# Fitting a minibinder to a phage tail assembly chaperone-like domain

A site that mixes exposed hydrophobic side chains, backbone polar groups and basic residues poses a chemical problem: a binder must cover the greasy parts while compensating any polar group it strips of water. Here that site belongs to a phage tail assembly chaperone-like domain-containing protein from an Alphaproteobacteria bacterium, and its partner is an 86-residue minibinder. All structures and effects on binding described here are computed predictions, not laboratory measurements.

Target sequence: MIMENFYIGQDLGLNYAPEAAVWCNCNNAVLQKTNEGHWIISASVIDTADAAKDARIRRNALLSASDWTQLPNAPLSAEEKARWEQYRQHLRDIPKQSGFPTAIDWQEP

Starting binder: MKIIEMAFFGANVDSEEEIEQLFKNILRAFGLEDEIDEVIGDGEDYDEAVEAVQQLLMDEFDIEEADLVADFSNGSIYIYLRVKLK

The two are predicted to dock like this:
């Protein structure tokens, strides 16, 4: 009875059974291989690619909106400068999150 | 460079309906289900359909390479699609 129910995001391991592929056919899903060689059930390749693109656009906009904090004459204390630098580093690291691009941790400055 | 590898399955290679659905499933993964008539012509040639899918993906997306391989087994077909994004 284990694995009778398939679902989006499920990791099937190194090999998949035809039943998983049949489920995908019926449920607007696709089998997609990870870099580690595992097969996972995905909703859509293009939806994931679009989500990654949108996330990078938002990340870049947030970096741009915070560029003023990096100017030598910004009216910021040393502690405030450190906080902005940490926030900007978090933004740069967003594509490295395990949940990227579907479950992103968007921290605030 | 990102490589995306996918698999699709058709239970009966002799069923025209299952083969059409198989290619619809492939196109649906890319939001192109409405383009099925450009893939499945009057001839129903597998090689022509495979080639049409590859060309359609290359035309519609920023893809460096699209490679589609069919593996036939016991009347079933597995299609492995590898897409290399630029």
């Amino acid at each position: 009875m284990i694995m009778e129910n398939f679902y989006i995001g499920q990791d099937l391991g190194l090999n998949y059974a035809p039943e998983a592929a049949v489920w995908c056919n019926c449920n607007n899903a696709v089998l997609q291989k990870t870099n580690e060689g595992h097969w996972i059930i995905s909703a859509s390749v293009i939806d994931t690619a679009d989500a990654a693109k949108d996330a990078r656009i938002r990340r870049n906009a947030l970096l741009s909106a915070s560029d003023w904090t990096q100017l030598p004459n910004a009216p910021l204390s040393a502690e405030e400068k450190a906080r902005w630098e940490q926030y900007r580093q978090h933004l740069r690291d967003i594509p490295k999150q395990s949940g990227f691009p579907t479950a992103i941790d968007w921290q605030e400055p | 460079m990102k490589i995306i590898e996918m698999a699709f399955f058709g239970a009966n290679v002799d069923s025209e309906e299952e083969i059409e659905q198989l290619f619809k499933n492939i196109l649906r993964a890319f939001g192109l289900e409405d383009e099925i008539d450009e893939v499945i012509g009057d001839g129903e040639d597998y090689d022509e359909a495979v080639e049409a899918v590859q060309q359609l993906l290359m035309d519609e997306f920023d893809i460096e390479e699209a490679d589609l391989v069919a593996d036939f087994s016991n009347g079933s077909i597995y299609i492995y699609l590898r897409v290399k994004l630029k």

Each step makes substitutions in the template, meaning the best design so far. The first template is the starting binder, which has no reliable placement on the target.

## The first strand and the loops

Step 1, E5F+A7M, gives a poorer predicted binder. Both substitutions put large hydrophobic side chains on the binder's first strand, one replacing an acid and the other a methyl group. Neither design docks convincingly, so contacts cannot explain the difference.

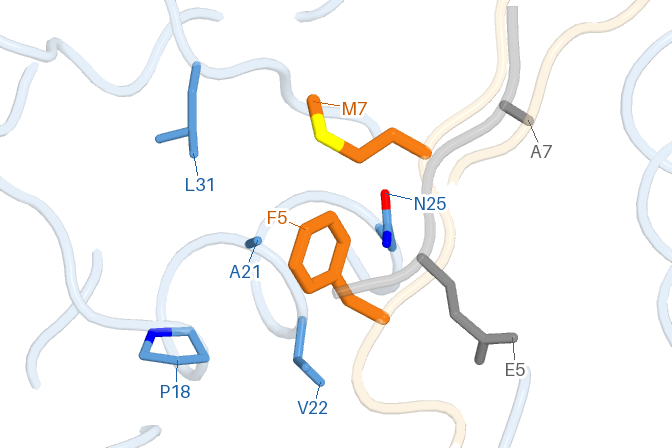
E5F+A7M near target P18, A21, V22, N25 and L31, with the old binder laid onto the new pose, old side chains in gray, new ones in orange and target residues in blue. Throughout, dashed lines are the polar contacts of just the one model drawn; the description keeps to bonds found in a majority of the models.

Step 2, E33D+D62P, yields a better predicted binder and becomes the template. A defined pose appears, in which D33 grazes target K53 and P62 grazes target F100. Such light contacts suggest an effect on loop shape, perhaps because proline restricts the backbone, but either substitution could be responsible.

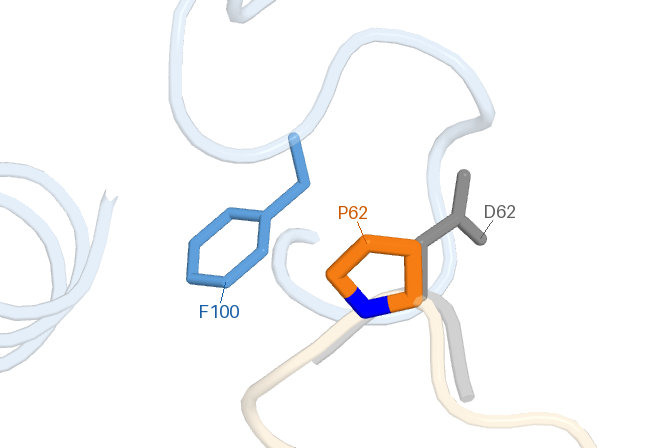
D62P beside target F100, with the old binder laid onto the new pose.

In step 3, A7K+P62D makes a much poorer predicted binder, with no dependable pose. The template's A7 nestles against target Y16, L31 and W39 and shares a backbone hydrogen bond with L31. A long, charged lysine probably fits badly there, although removing the proline may also contribute.

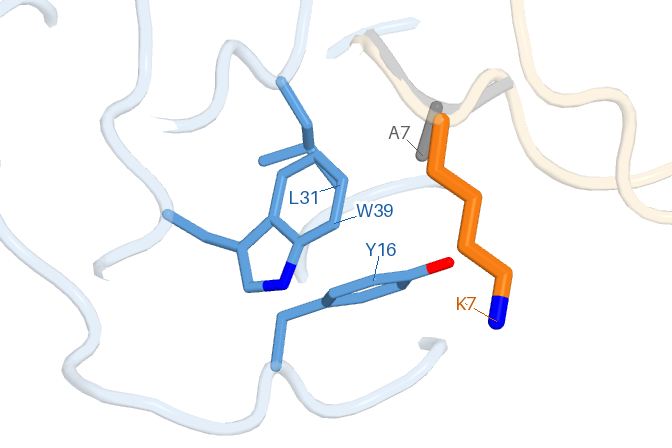
A7K among target Y16, L31 and W39, with the variant laid onto the earlier pose.

## The first helix and the strand beside it

With F9Q+A29F, step 4 is a poorer predicted binder, and its placement is uncertain. Binder F9 had covered target A21 and V22, while A29 in the binder's first helix rested on target V30. Glutamine offers less nonpolar surface, and phenylalanine may crowd a space that held only a methyl group.

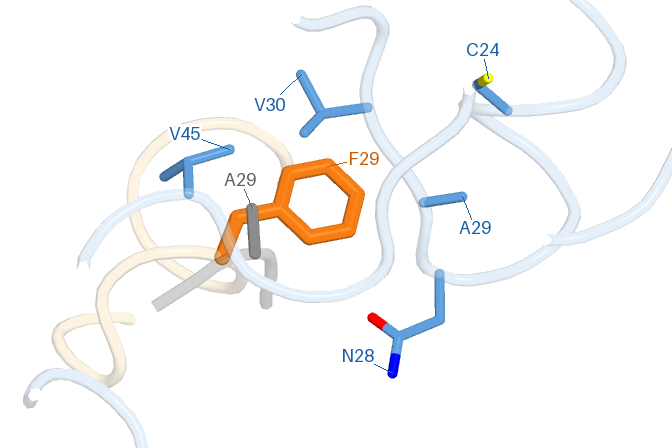
Binder A29F with target C24, N28, A29, V30 and V45.

Step 5, I4V+R28N, also produces a poorer predicted binder without a clear pose. In the template, I4 lies against target Q32 and V45, and binder R28 both leans on and hydrogen-bonds to target N28. Both replacements are shorter and may fail to reach these partners.

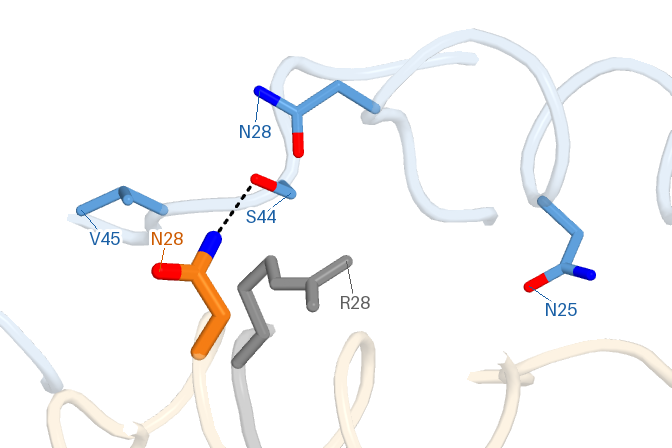
Binder R28N with target N25, N28, S44 and V45.

Step 6 combines I4L+E35R+D59N and is a better predicted binder, so all three carry forward. The binder shifts, and L4 meets target V45 and T48, where isoleucine met Q32 and V45. Positions 35 and 59 give up faint contacts, with target R56 and N60 and with target P95 respectively.

Elsewhere, binder A29 gains a backbone hydrogen bond with target V45, and binder K2 reaches target T48 and P101, while binder F30 and F61 leave target I46. With so much rearranged, no single substitution can take the credit.

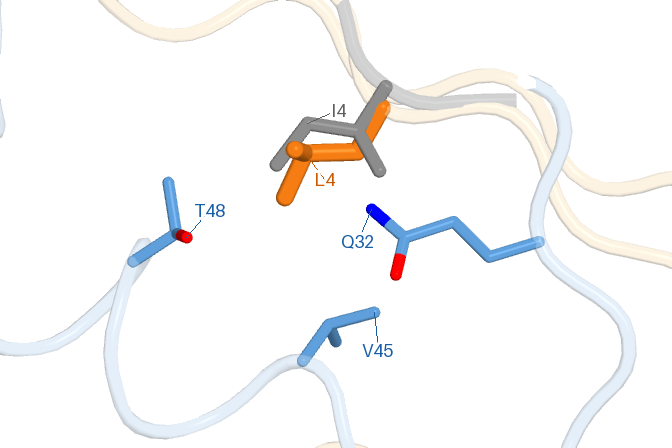
I4L with target Q32, V45 and T48, the old binder laid onto the new pose.

## The binder's body and the interface rim

Step 7, A49S+L68A, leaves a poorer predicted binder that no longer docks reliably. Neither binder A49, in the second helix, nor L68, in the second strand, had a lasting target contact. The interface offers no explanation, though losing hydrophobic bulk might loosen the binder's own fold.

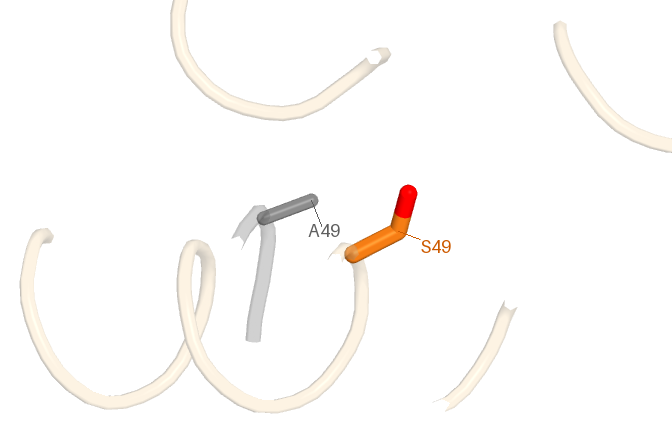
Binder A49S, with no target residue near enough to draw.

After A11G+Y46H in step 8, the design is about as good a predicted binder as the template, which stays in place. These loop and second-helix positions make no persistent target contact before or after. Binder A29 loses its packing against target V30, at no evident cost.

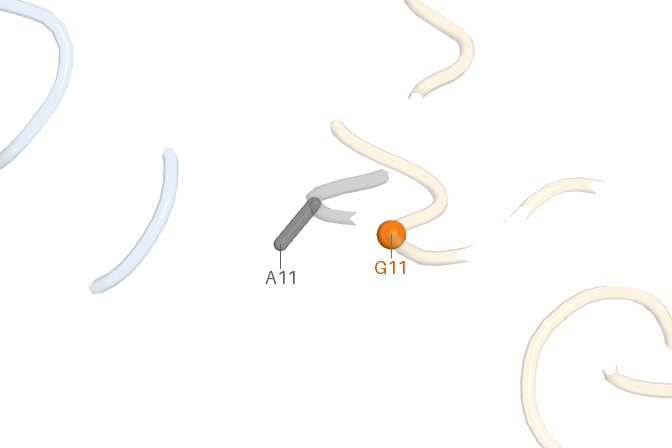
Binder A11G, with no target residue within drawing distance.

Step 9, F9V+N59D+K86R, is a far poorer predicted binder, with an unresolved pose. Valine could in principle keep the backbone hydrogen bond from binder F9 to target N25, but would probably cover target A21 and V22 less well than the ring. That reading also fits step 4. However, N59D restores a charge at a position without steady contact, and K86R alters a side chain lying against target R56, so the cause remains open.

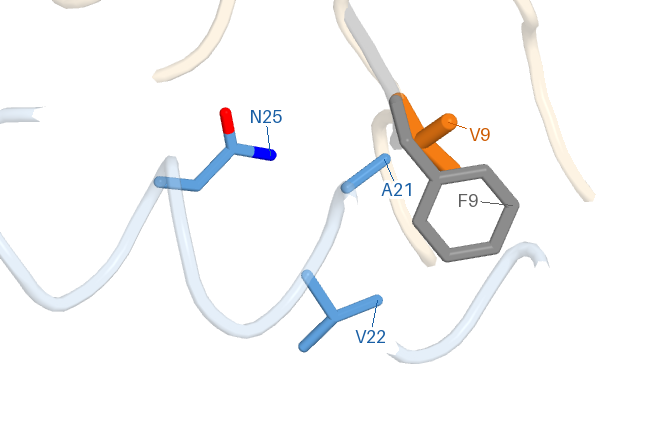
F9V facing target A21, V22 and N25.

## The loops along the target's basic helix

P62N+I77L, in step 10, gives a much poorer predicted binder that cannot be placed with confidence. In the current template, P62 sits against target A52, K53 and R56, whereas binder I77 has no regular target partner. Asparagine removes both the nonpolar ring and its backbone restraint, a plausible cause, though leucine could also disturb the binder's third strand.

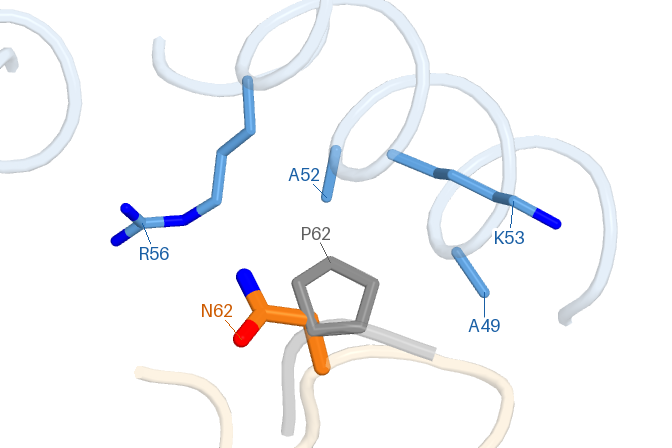
P62N near target A49, A52, K53 and R56, with the variant laid onto the earlier pose.

Step 11 introduces G31F+K86Y, and the result is a far poorer predicted binder with no settled pose. Binder G31 had only brushed target I46, and K86 had lain along target R56. Glycine permits loop conformations that phenylalanine resists, and tyrosine may not reproduce the flexible packing of lysine.

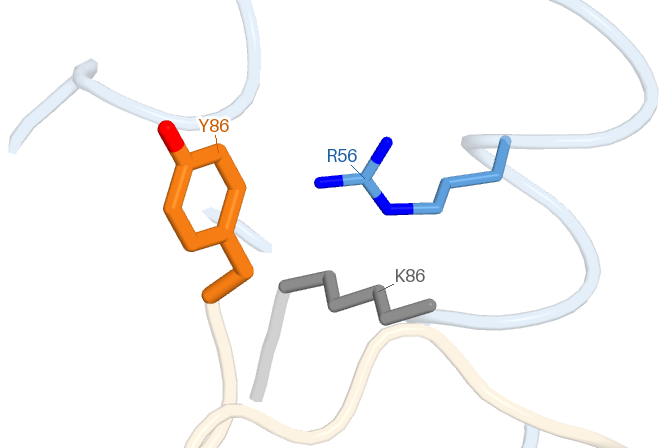
K86Y beside target R56, with the variant laid onto the earlier pose.

## The strand pairing and its hydrophobic flanks

Step 12, M6L+E60D+Y78M, makes a much poorer predicted binder and loses the defined docking. The template's M6 spans target V30 and V45, its Y78 rests on target Y16, and its E60 just reaches target K53. Leucine is still hydrophobic, so any harm at position 6 probably reflects its shorter, branched shape. The other substitutions may share the blame.

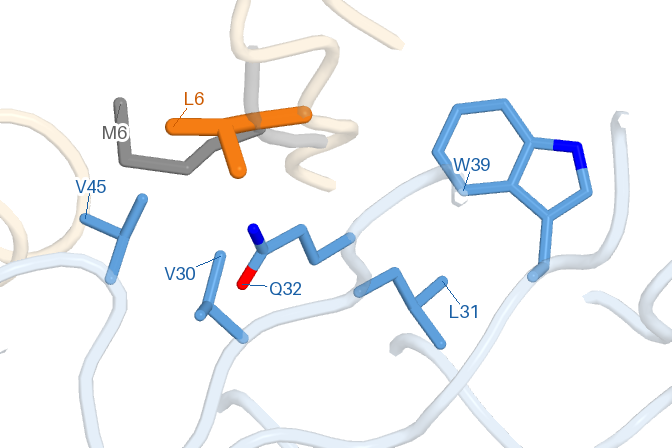
M6L among target V30, L31, Q32, W39 and V45.

In step 13, L4M+M6R likewise yields a much poorer predicted binder of uncertain placement. Binder L4 and M6 had both covered target V45, extending to target T48 and V30 respectively. Arginine would bring a charge between two valines, which seems more disruptive than exchanging one hydrophobic residue for another at position 4.

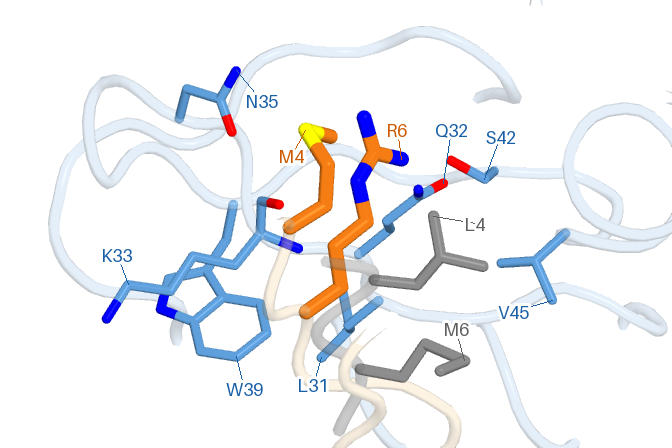
L4M+M6R with target L31, Q32, K33, N35, W39, S42 and V45, the variant laid onto the earlier pose.

Step 14, A7S+Y78N, is a comparable predicted binder and is not carried forward. Serine keeps the backbone bond to target L31 and the packing against target Y16 and W39. It loses the packing on L31 but adds a hydrogen bond to Y16. Meanwhile, binder N78 only skims target Y16, and binder Y80 loses its hydrogen bond to that residue.

Gains and losses may cancel. Set beside the methionine and lysine variants, this suggests that position 7 mainly needs to be small, and that the ring at 78 is dispensable here.

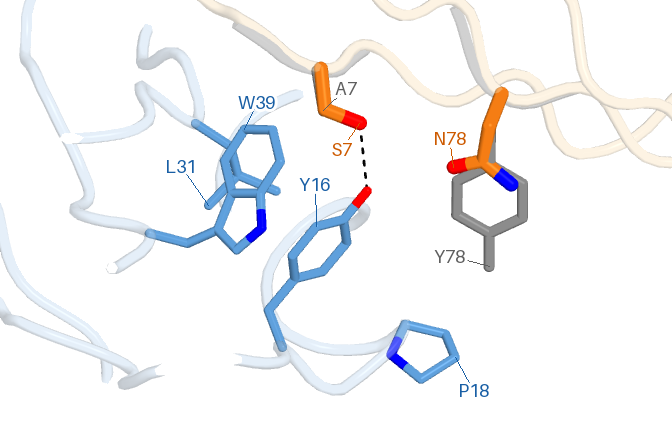
A7S+Y78N with target Y16, P18, L31 and W39.

With M6Q+P62H+L85A, step 15 gives a far poorer predicted binder, lacking a reliable pose. A polar amide replaces the methionine on target V30 and V45, and histidine replaces the proline on target A52, K53 and R56. Alanine trims a leucine that lightly touched target T48 and A52. The first two changes echo earlier losses, but neither is tested alone.

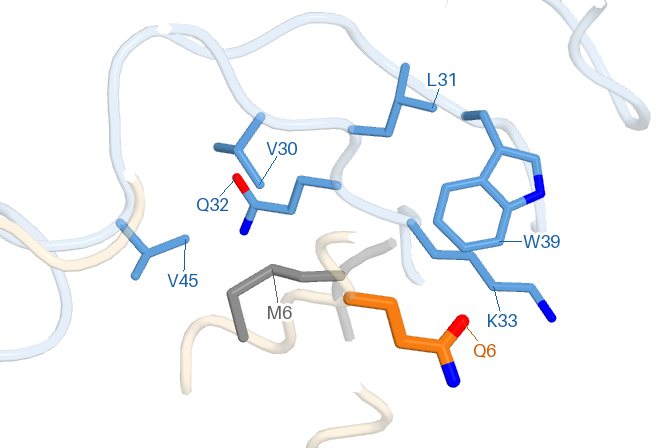
M6Q near target V30, L31, Q32, K33, W39 and V45, with the variant laid onto the earlier pose.

## The first helix and the loop after the second

Step 16, A29N+F61S, produces a much better predicted binder and becomes the template. The pose shifts again. Binder N29 still sits on target V30, but lacks the backbone hydrogen bonds that alanine made with target V45 and I46. Where binder F61 lay against target A49, serine lightly touches target R56, P95 and K96.

The first helix gains other anchors: binder N25 hydrogen-bonds to the backbone of target A29, and binder R28 to that of target N28. Binder L4 trades target T48 for I46, and binder K2 leaves target T48 and P101. The benefit seems to come from reseating the whole binder, and cannot be assigned to either substitution.

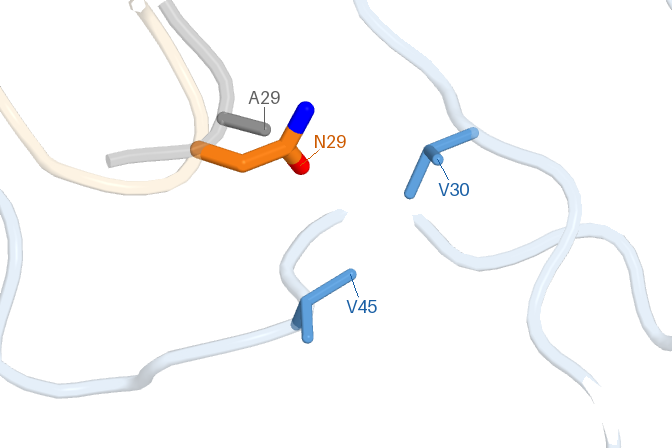
Binder A29N with target V30 and V45, the old binder laid onto the new pose.

## The whole interface

The best design is that of step 16, carrying I4L+A29N+E33D+E35R+D59N+F61S+D62P. It is a far better predicted binder than the start, with a confidently modelled interface.

Final binder: MKILEMAFFGANVDSEEEIEQLFKNILRNFGLDDRIDEVIGDGEDYDEAVEAVQQLLMNESPIEEADLVADFSNGSIYIYLRVKLK

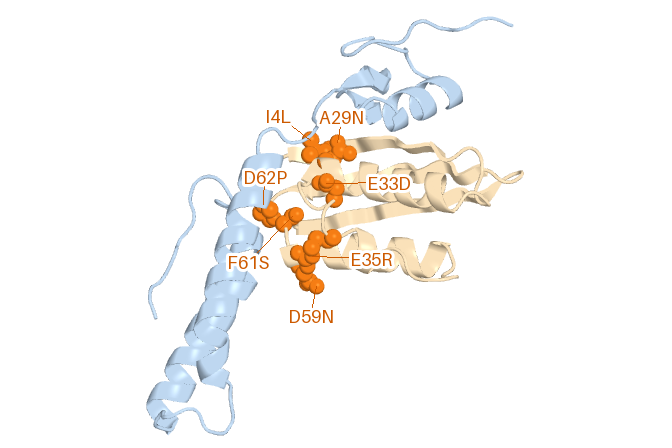
The final complex, with the target in pale blue, the binder in pale orange and side chains that differ from the start as orange spheres.

The predictions favor a first strand that pairs with the target backbone, binder E5 with target K33 and binder A7 with target L31. Along it they favor leucine at 4 against target V45 and I46, and flexible, nonpolar methionine at 6 over target V30 and V45. Position 7 suits a small residue beside target Y16 and W39, and position 9 a phenylalanine on target P18 and V22. Binder Y78 and Y80 add cover on target P18 and W39 respectively.

Around this core, the models favor hydrogen-bonding side chains at binder positions 25 and 28, and proline at 62, now against target F100. Acids answer the basic helix, with binder D33 forming a salt bridge to target K53, and binder E60 to target R56 and R59. Binder R35 lies near the like-charged target R59, so a retained substitution is not necessarily a helpful one.

Because every step changes several residues, the warnings are inferences. The predictions disfavor bulk at binder position 7, charge, polarity or branching at 6, loss of the ring at 9, aromatic residues at 29 or 31, and replacing the proline at 62.